# Fitting a nanobody to the helical face of a PIN domain

A surface that mixes oily and polar groups poses a chemical problem: a binder must cover the former without stripping the latter of hydrogen bonds. This site on a PIN domain-containing protein from the Bacteroidota/Chlorobiota group is such a surface, with leucines and phenylalanines set among polar and charged residues.

The target sequence is: MSDNVFIDSNIALYLLDTDAEKSAKALNLIKQHPIISTQVVLEVVNICLKKFKFSKADAYLNARLLMNTCTVRLIDETTLTSAFDVSLRYQLSHWDSLIIAAALQNNCTVLYSEDLQHLQIIENHLTILNPFL

The starting nanobody is: QVQLVESGGGLVQAGGSLRLSCAASESIDKFNGVGWFRQAPGPEREFVATILKLLEFTYYRNSVKGRFTISRDNAKNTVYLQMNNMKPEDTAVYYCAASDSLHFTDPNRYQYWGQGTQVTVSS

A model of the two together, with the target as the first chain:
Amino acid sequence: MSDNVFIDSNIALYLLDTDAEKSAKALNLIKQHPIISTQVVLEVVNICLKKFKFSKADAYLNARLLMNTCTVRLIDETTLTSAFDVSLRYQLSHWDSLIIAAALQNNCTVLYSEDLQHLQIIENHLTILNPFL
Amino acid sequence: QVQLVESGGGLVQAGGSLRLSCAASESIDKFNGVGWFRQAPGPEREFVATILKLLEFTYYRNSVKGRFTISRDNAKNTVYLQMNNMKPEDTAVYYCAASDSLHFTDPNRYQYWGQGTQVTVSS
Repeated sequence: MSDNVFIDSNIALYLLDTDAEKSAKALNLIKQHPIISTQVVLEVVNICLKKFKFSKADAYLNARLLMNTCTVRLIDETTLTSAFDVSLRYQLSHWDSLIIAAALQNNCTVLYSEDLQHLQIIENHLTILNPFL
Repeated sequence: QVQLVESGGGLVQAGGSLRLSCAASESIDKFNGVGWFRQAPGPEREFVATILKLLEFTYYRNSVKGRFTISRDNAKNTVYLQMNNMKPEDTAVYYCAASDSLHFTDPNRYQYWGQGTQVTVSS
């Protein structure tokens, strides 16, 4: 039985990519209503604006589509404090640690990410998976 | 390759209705989005409506919201634009377009285009 699943922004952005195989895998994951944080939403908006050169209107529409499909969770002081501990313990950037902390805070057992270490286990609870391997 | 064919254009009086059809030569599930654009006299094609494969999400230009409805029929490989309460400013050539990726309003992001169908709304 599946548990709570968290998706990193790099997975969600494959919906915009021309790589048909990765885009299809990302679509299948997102259709299952995974958890994302407000950080993931903001990162998607930023990439839409800066890399893909979307208008603000289209970038925000992509963000709204993502929010309507996924379960969105807030970053709060507890998330930040947990991220500081994760960053120091695992020698990760504060941005990556904040993704991990949000996943832990929401009782996720899987975090899908292309950029983090595949099969790494965090706090004996969260497994990081690259879905493209 | 992919062909899109619009039909249903014509002359209608203000307040009337028309339904446009866009028939695709391949399954419309191949595209992430199918939309309608229009071009009145002048250089710019303007966005009218789009429907996405994901959740069949729809989005409309503000000036047509509540009057126009986009829908799709996967069995017929067809996208429809139902245009109600039409106004003279809706007069334009209407184009069906399809995209391989998630795009809404930018015509330059759509790869496949139909030939267009004329819609004229008389006062």

Numbering runs sequentially along each chain and follows no antibody scheme. Every structure and binding change here is a computed prediction, unconfirmed by measurement.

Initially, the binder's CDR2 loop lies against target L27, L61 and L65, while its CDR3 loop reaches a stretch that includes target L15, L16, F54 and D58. Each trial mutates the baseline, meaning the best design so far, and is compared with it.

## Trial 1: H103R

Binder H103, in CDR3, rests against target F54. What happens when arginine takes its place?

The variant ranks lower, so histidine stays. No reliable model of the complex emerges, leaving no contacts to explain the drop.

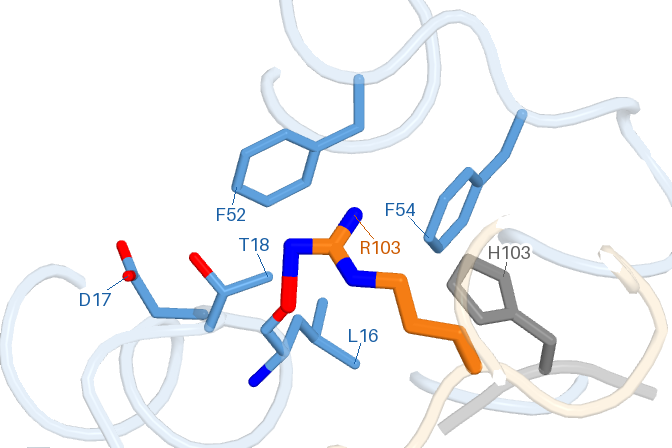
Binder H103R near target L16, D17, T18, F52 and F54, with the old side chain gray, the new one orange and target residues blue. The close-ups each come from a single predicted structure, whose polar contacts are dashed; only those that persist from model to model count as bonds in the text.

## Trial 2: L102Y

Binder L102, also in CDR3, touches target L15 and L16. How does a larger, aromatic tyrosine fare?

It is predicted to bind far better, and L102Y enters the baseline. Y102 keeps both leucines, adds target F54 and N62, and hydrogen-bonds to N62 through its own backbone. The pose shifts: CDR2 gains target K31, R64 and N68, while binder F104 leaves N62 and binder R109 loses its hydrogen bonds to the target backbone. The broad ring probably fills space that leucine leaves open.

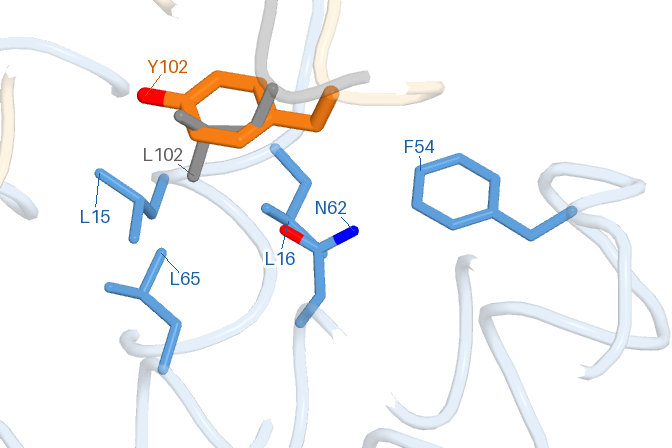
Binder L102Y among target L15, L16, F54, N62 and L65.

## Trial 3: H103R

With tyrosine next door, binder H103 still contacts target F54. What does arginine do in this setting?

The predicted effect is negative, and the baseline stands. R103 touches F54 and hydrogen-bonds to the backbone of target F52 and K53, but binder Y102 loses F54 and binder L55 loses target N68. The new bonds apparently fail to repay the disturbed packing.

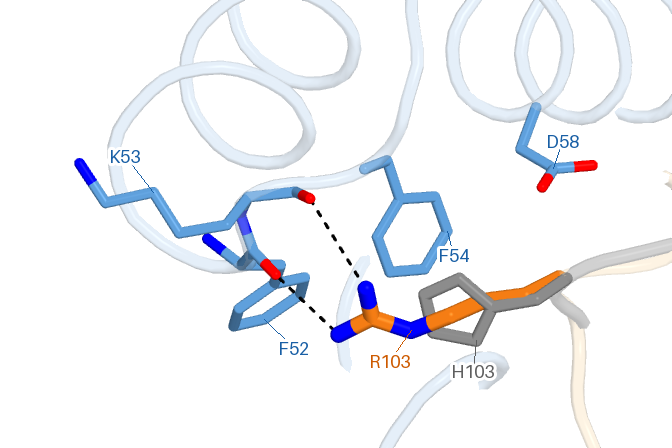
Binder H103R beside target F52, K53, F54 and D58.

## Trial 4: V34I and H103R

Binder V34, in CDR1, has no persistent target contact, while H103 meets target F54. What follows from pairing isoleucine at 34 with arginine at 103?

The pair makes a poorer predicted binder and is dropped. I34 also lacks a lasting contact. R103 touches F54 and bonds to the backbone of target F52, and binder Y102 again loses F54, suggesting the same difficulty as with arginine alone.

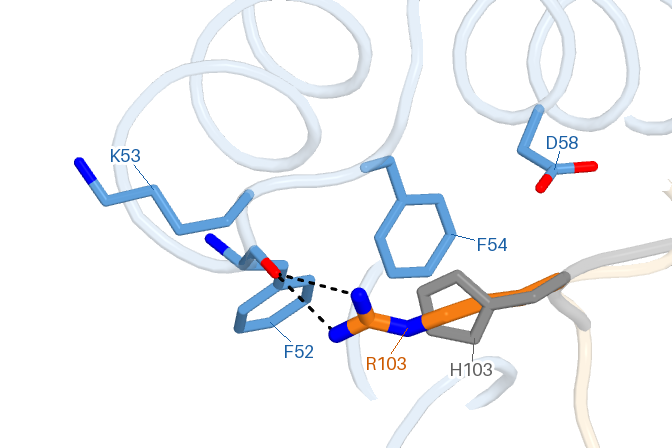
Binder H103R with target F52, K53, F54 and D58.

## Trial 5: T105Y

In CDR3, binder T105 sits against target D58 and hydrogen-bonds to it through both backbone and side chain. How does tyrosine, which also carries a hydroxyl, compare?

T105Y ranks far lower and is discarded. Its placement on the target is uncertain. Threonine plausibly holds its hydroxyl close enough to the backbone for both to grip the aspartate, a geometry tyrosine cannot copy.

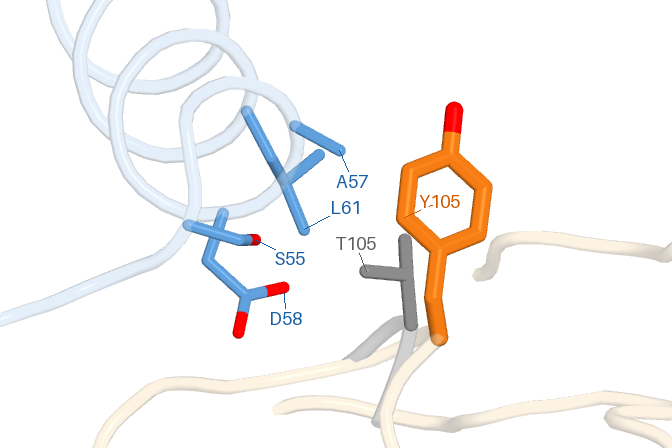
Binder T105Y near target S55, A57, D58 and L61.

## Trial 6: L55Y and Y102S

Binder L55, in CDR2, touches target N68 and T69, while Y102 spans target L15, L16, F54 and N62. What if the first grows to tyrosine and the second shrinks to serine?

This design is predicted to bind worse, so neither mutation is kept. Y55 retains leucine's partners. S102 keeps F54 and the backbone bond to N62 but no longer reaches L15 or L16, and binder L54 loses target L27 and K31. Lost hydrophobic cover is a likely cause, though the mutations are not tested separately.

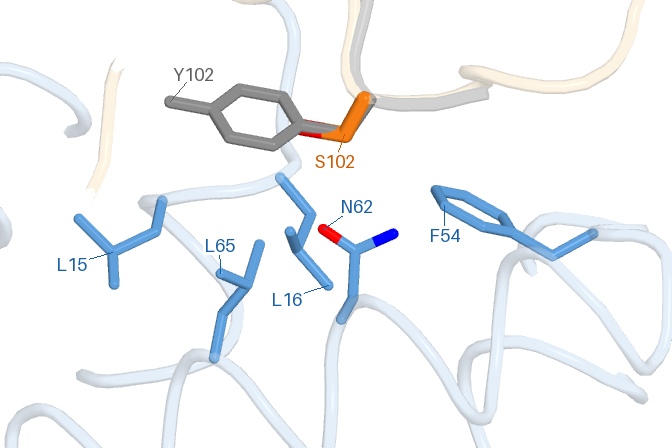
Binder Y102S among target L15, L16, F54, N62 and L65.

## Trial 7: Y59F and F104Y

Binder Y59 in CDR2 and F104 in CDR3 both lean on target L61, and the F104 backbone bonds to target D58. What comes of removing a hydroxyl from the first ring and adding one to the second?

The exchange is predicted to destabilize the complex greatly and is not adopted. Both residues keep those contacts, F59 adds target R64, and binder Y102 bonds to the backbone of target L15. Packing elsewhere on target K31, N62 and N68 is lost, which may contribute, but this trial cannot divide the blame.

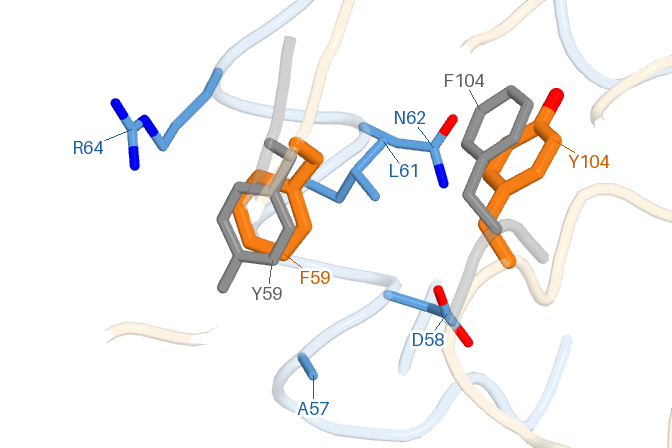
Binder Y59F and F104Y near target A57, D58, L61, N62 and R64.

## Trial 8: T105E

Binder T105 donates hydrogen bonds to target D58. How does glutamate behave there?

The predicted effect is strongly negative, and threonine remains. No dependable pose is found, but a carboxylate would be expected to repel D58. Like tyrosine, glutamate also lacks a hydroxyl near the backbone.

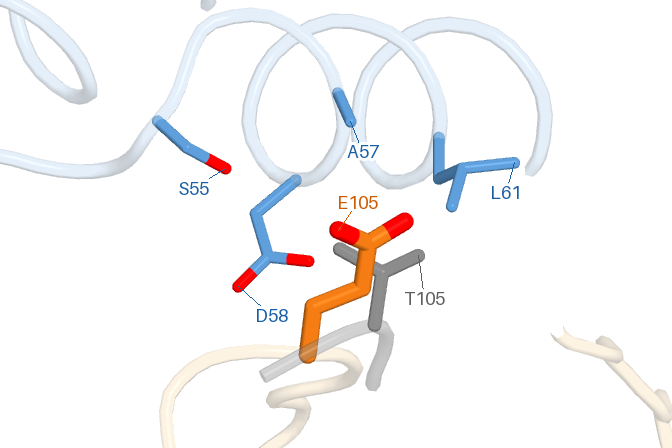
Binder T105E near target S55, A57, D58 and L61.

## Trial 9: Y102E

Binder Y102 covers target L15, L16, F54 and N62. What does exchanging it for glutamate do?

The result is a much poorer predicted binder, so tyrosine stays. The variant cannot be placed reliably. Burying a charge among oily groups is probably costly, consistent with a pocket that prefers a large ring to leucine or serine.

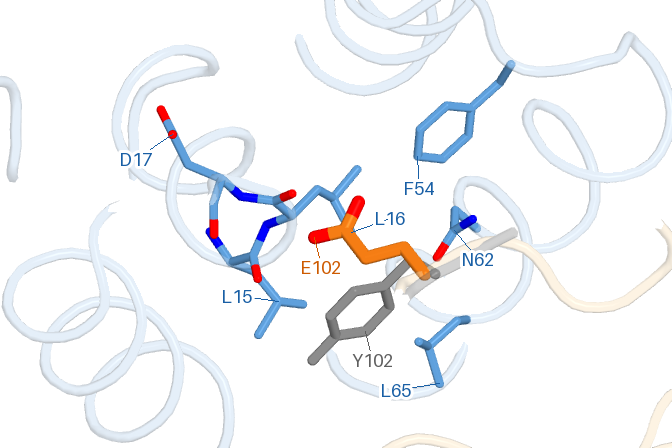
Binder Y102E, laid onto the earlier design's pose, with target L15, L16, D17, F54, N62 and L65.

## Trial 10: H103K

Binder H103 offers a flat ring to target F54. How does a flexible, positively charged lysine compare?

Lysine ranks far lower and is set aside. K103 still touches F54, but binder L55 loses target N68 and binder Y102 loses its packing against target N62. As with arginine, a long cation may unsettle neighbors that compact histidine accommodates.

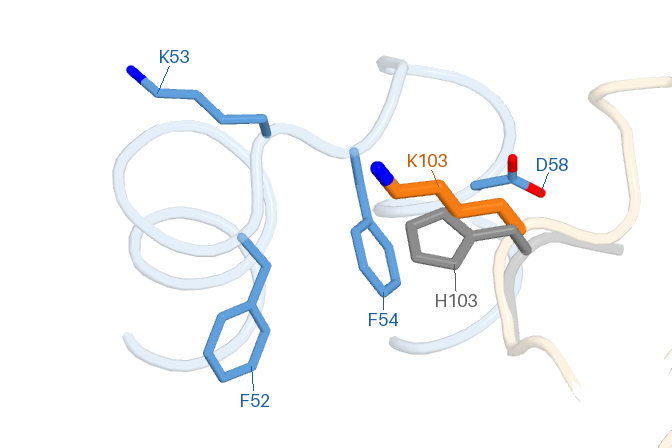
Binder H103K beside target F52, K53, F54 and D58.

## Trial 11: L55D

Binder L55 lies against target N68 and T69. What happens when this leucine becomes aspartate?

The mutation is predicted to stabilize the complex, and L55D joins L102Y in the baseline. D55 touches T69 and hydrogen-bonds to it, although it gives up N68 and binder L54 loses target K31. This polar patch seems better served by a hydrogen-bond acceptor than by a hydrocarbon.

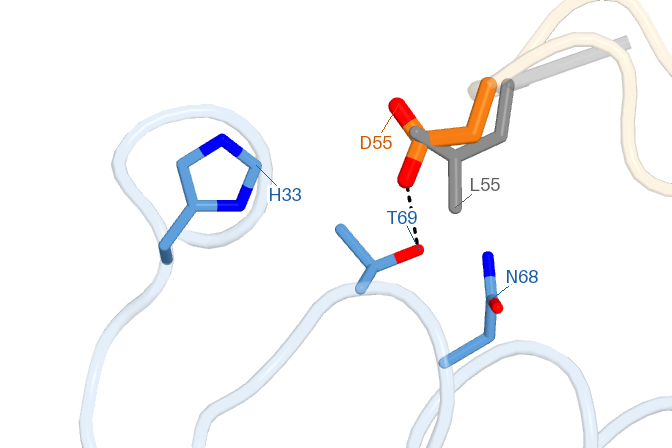
Binder L55D near target H33, N68 and T69.

## Trial 12: Y59L and H103V

Binder Y59 contacts target L61, and binder H103 contacts target F54. What if both rings become aliphatic, leucine and valine respectively?

The variant is predicted to bind far worse, leaving the baseline unchanged. Its bound arrangement is unresolved. Losing flat packing surfaces may matter, but either mutation could be responsible.

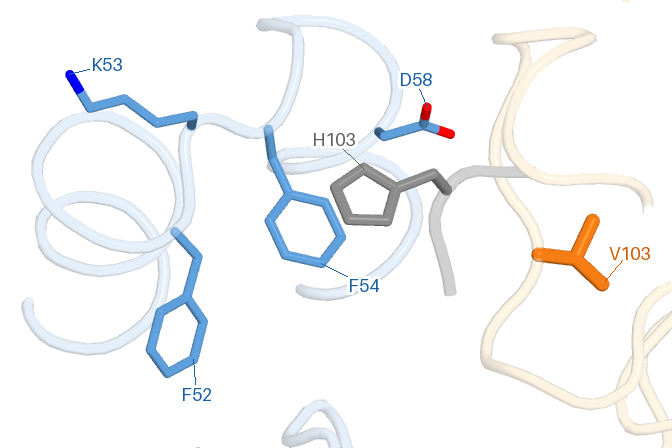
Binder H103V, laid onto the earlier design's pose, with target F52, K53, F54 and D58.

## Trial 13: Y59F

Binder Y59 rests on target L61. What is the effect of removing only its hydroxyl?

Y59F ranks far lower, with no trustworthy pose, and tyrosine is retained. The hydroxyl appears important, so its loss could also account for trial 7. The contacts do not explain why, since Y59 shows no hydrogen bond to the target.

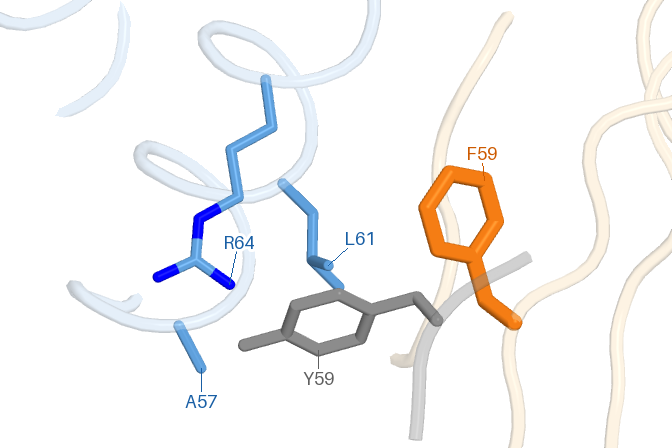
Binder Y59F near target A57, L61 and R64.

## Trial 14: L52V and Q111A

Binder L52, in CDR2, touches target L65, whereas Q111, in CDR3, has no regular target partner. What does shortening them to valine and alanine do?

The pair ranks higher, and both mutations enter the baseline. V52 still touches L65, and A111 gains no partner. The contacts leave the gain unexplained, and neither mutation can be credited alone.

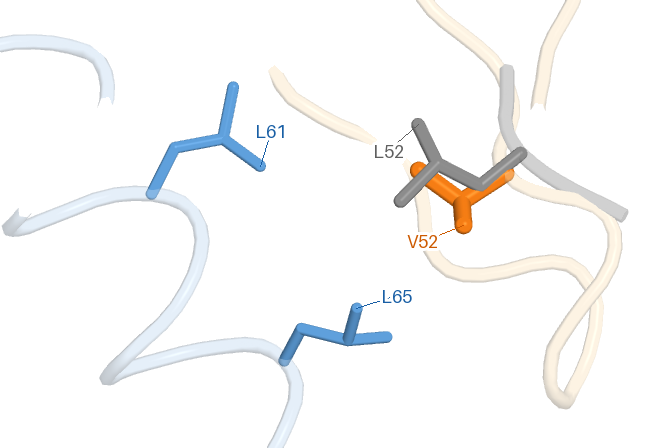
Binder L52V beside target L61 and L65.

## Trial 15: Y59V and F104R

Binder Y59 now touches target L61 and R64, while F104 meets L61 and bonds through its backbone to target D58. How do valine at 59 and arginine at 104 fare?

Together they give a far poorer predicted binder and are not carried forward. The complex cannot be modelled with confidence. Removing both rings around L61 is a plausible cause, though their separate costs are unknown.

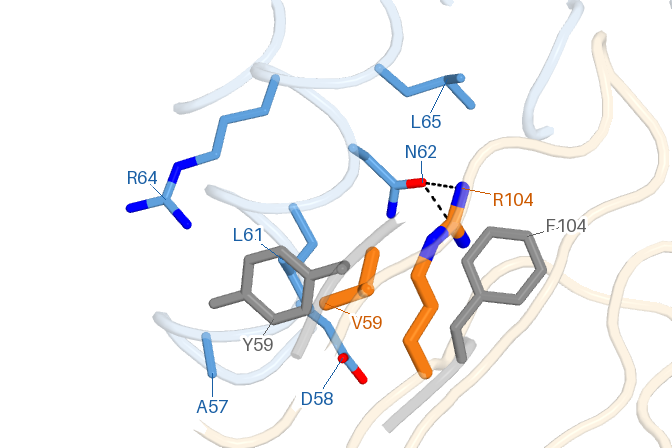
Binder Y59V and F104R near target A57, D58, L61, N62, R64 and L65.

## Trial 16: H103R and R109A

Binder H103 touches target F54, while R109, also in CDR3, now has no stable target contact. What if 103 becomes arginine as 109 becomes alanine?

Predicted binding is about the same, and the baseline is kept. R103 touches F54 and bonds to the backbone of target F52, binder T105 gains target A57, and binder Y102 loses F54. Removing a nearby positive charge might offset the cost of R103, but the baseline has also changed since the earlier arginine trials.

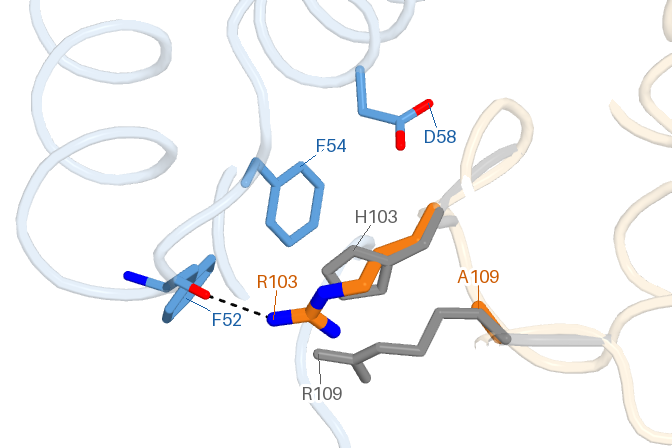
Binder H103R and R109A with target F52, F54 and D58.

## What this target wants

The best design carries L52V, L55D, L102Y and Q111A. It ranks far higher than the start, and its interface is predicted with confidence.

Its sequence is: QVQLVESGGGLVQAGGSLRLSCAASESIDKFNGVGWFRQAPGPEREFVATIVKLDEFTYYRNSVKGRFTISRDNAKNTVYLQMNNMKPEDTAVYYCAASDSYHFTDPNRYAYWGQGTQVTVSS

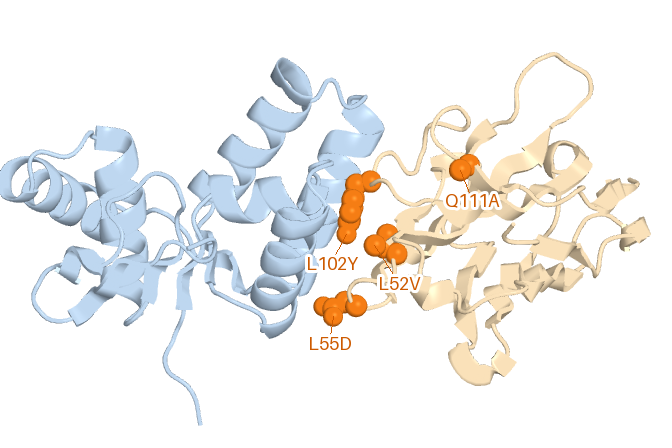
The whole final complex, with the target pale blue, the binder pale orange and side chains that differ from the start as orange spheres.

The predictions favor rings over the target's hydrophobic center. Binder Y102 spans target L15, L16, F54, N62 and L65, with compact H103 beside it on F54. Binder F104 and Y59 cover target L61, and position 59 appears to need tyrosine's hydroxyl. Nonpolar binder V52, L54 and F57 gather around target L65.

At the polar spots, the predictions favor short hydrogen-bonding side chains: binder T105, helped by the F104 backbone, for target D58, and binder D55 for target T69.

They argue against bulk or negative charge at binder 105, an acid or probably a small residue at 102, a long cation introduced alone at 103, and replacing Y59. Added hydrogen bonds appear to help little when they cost packing around binder Y102.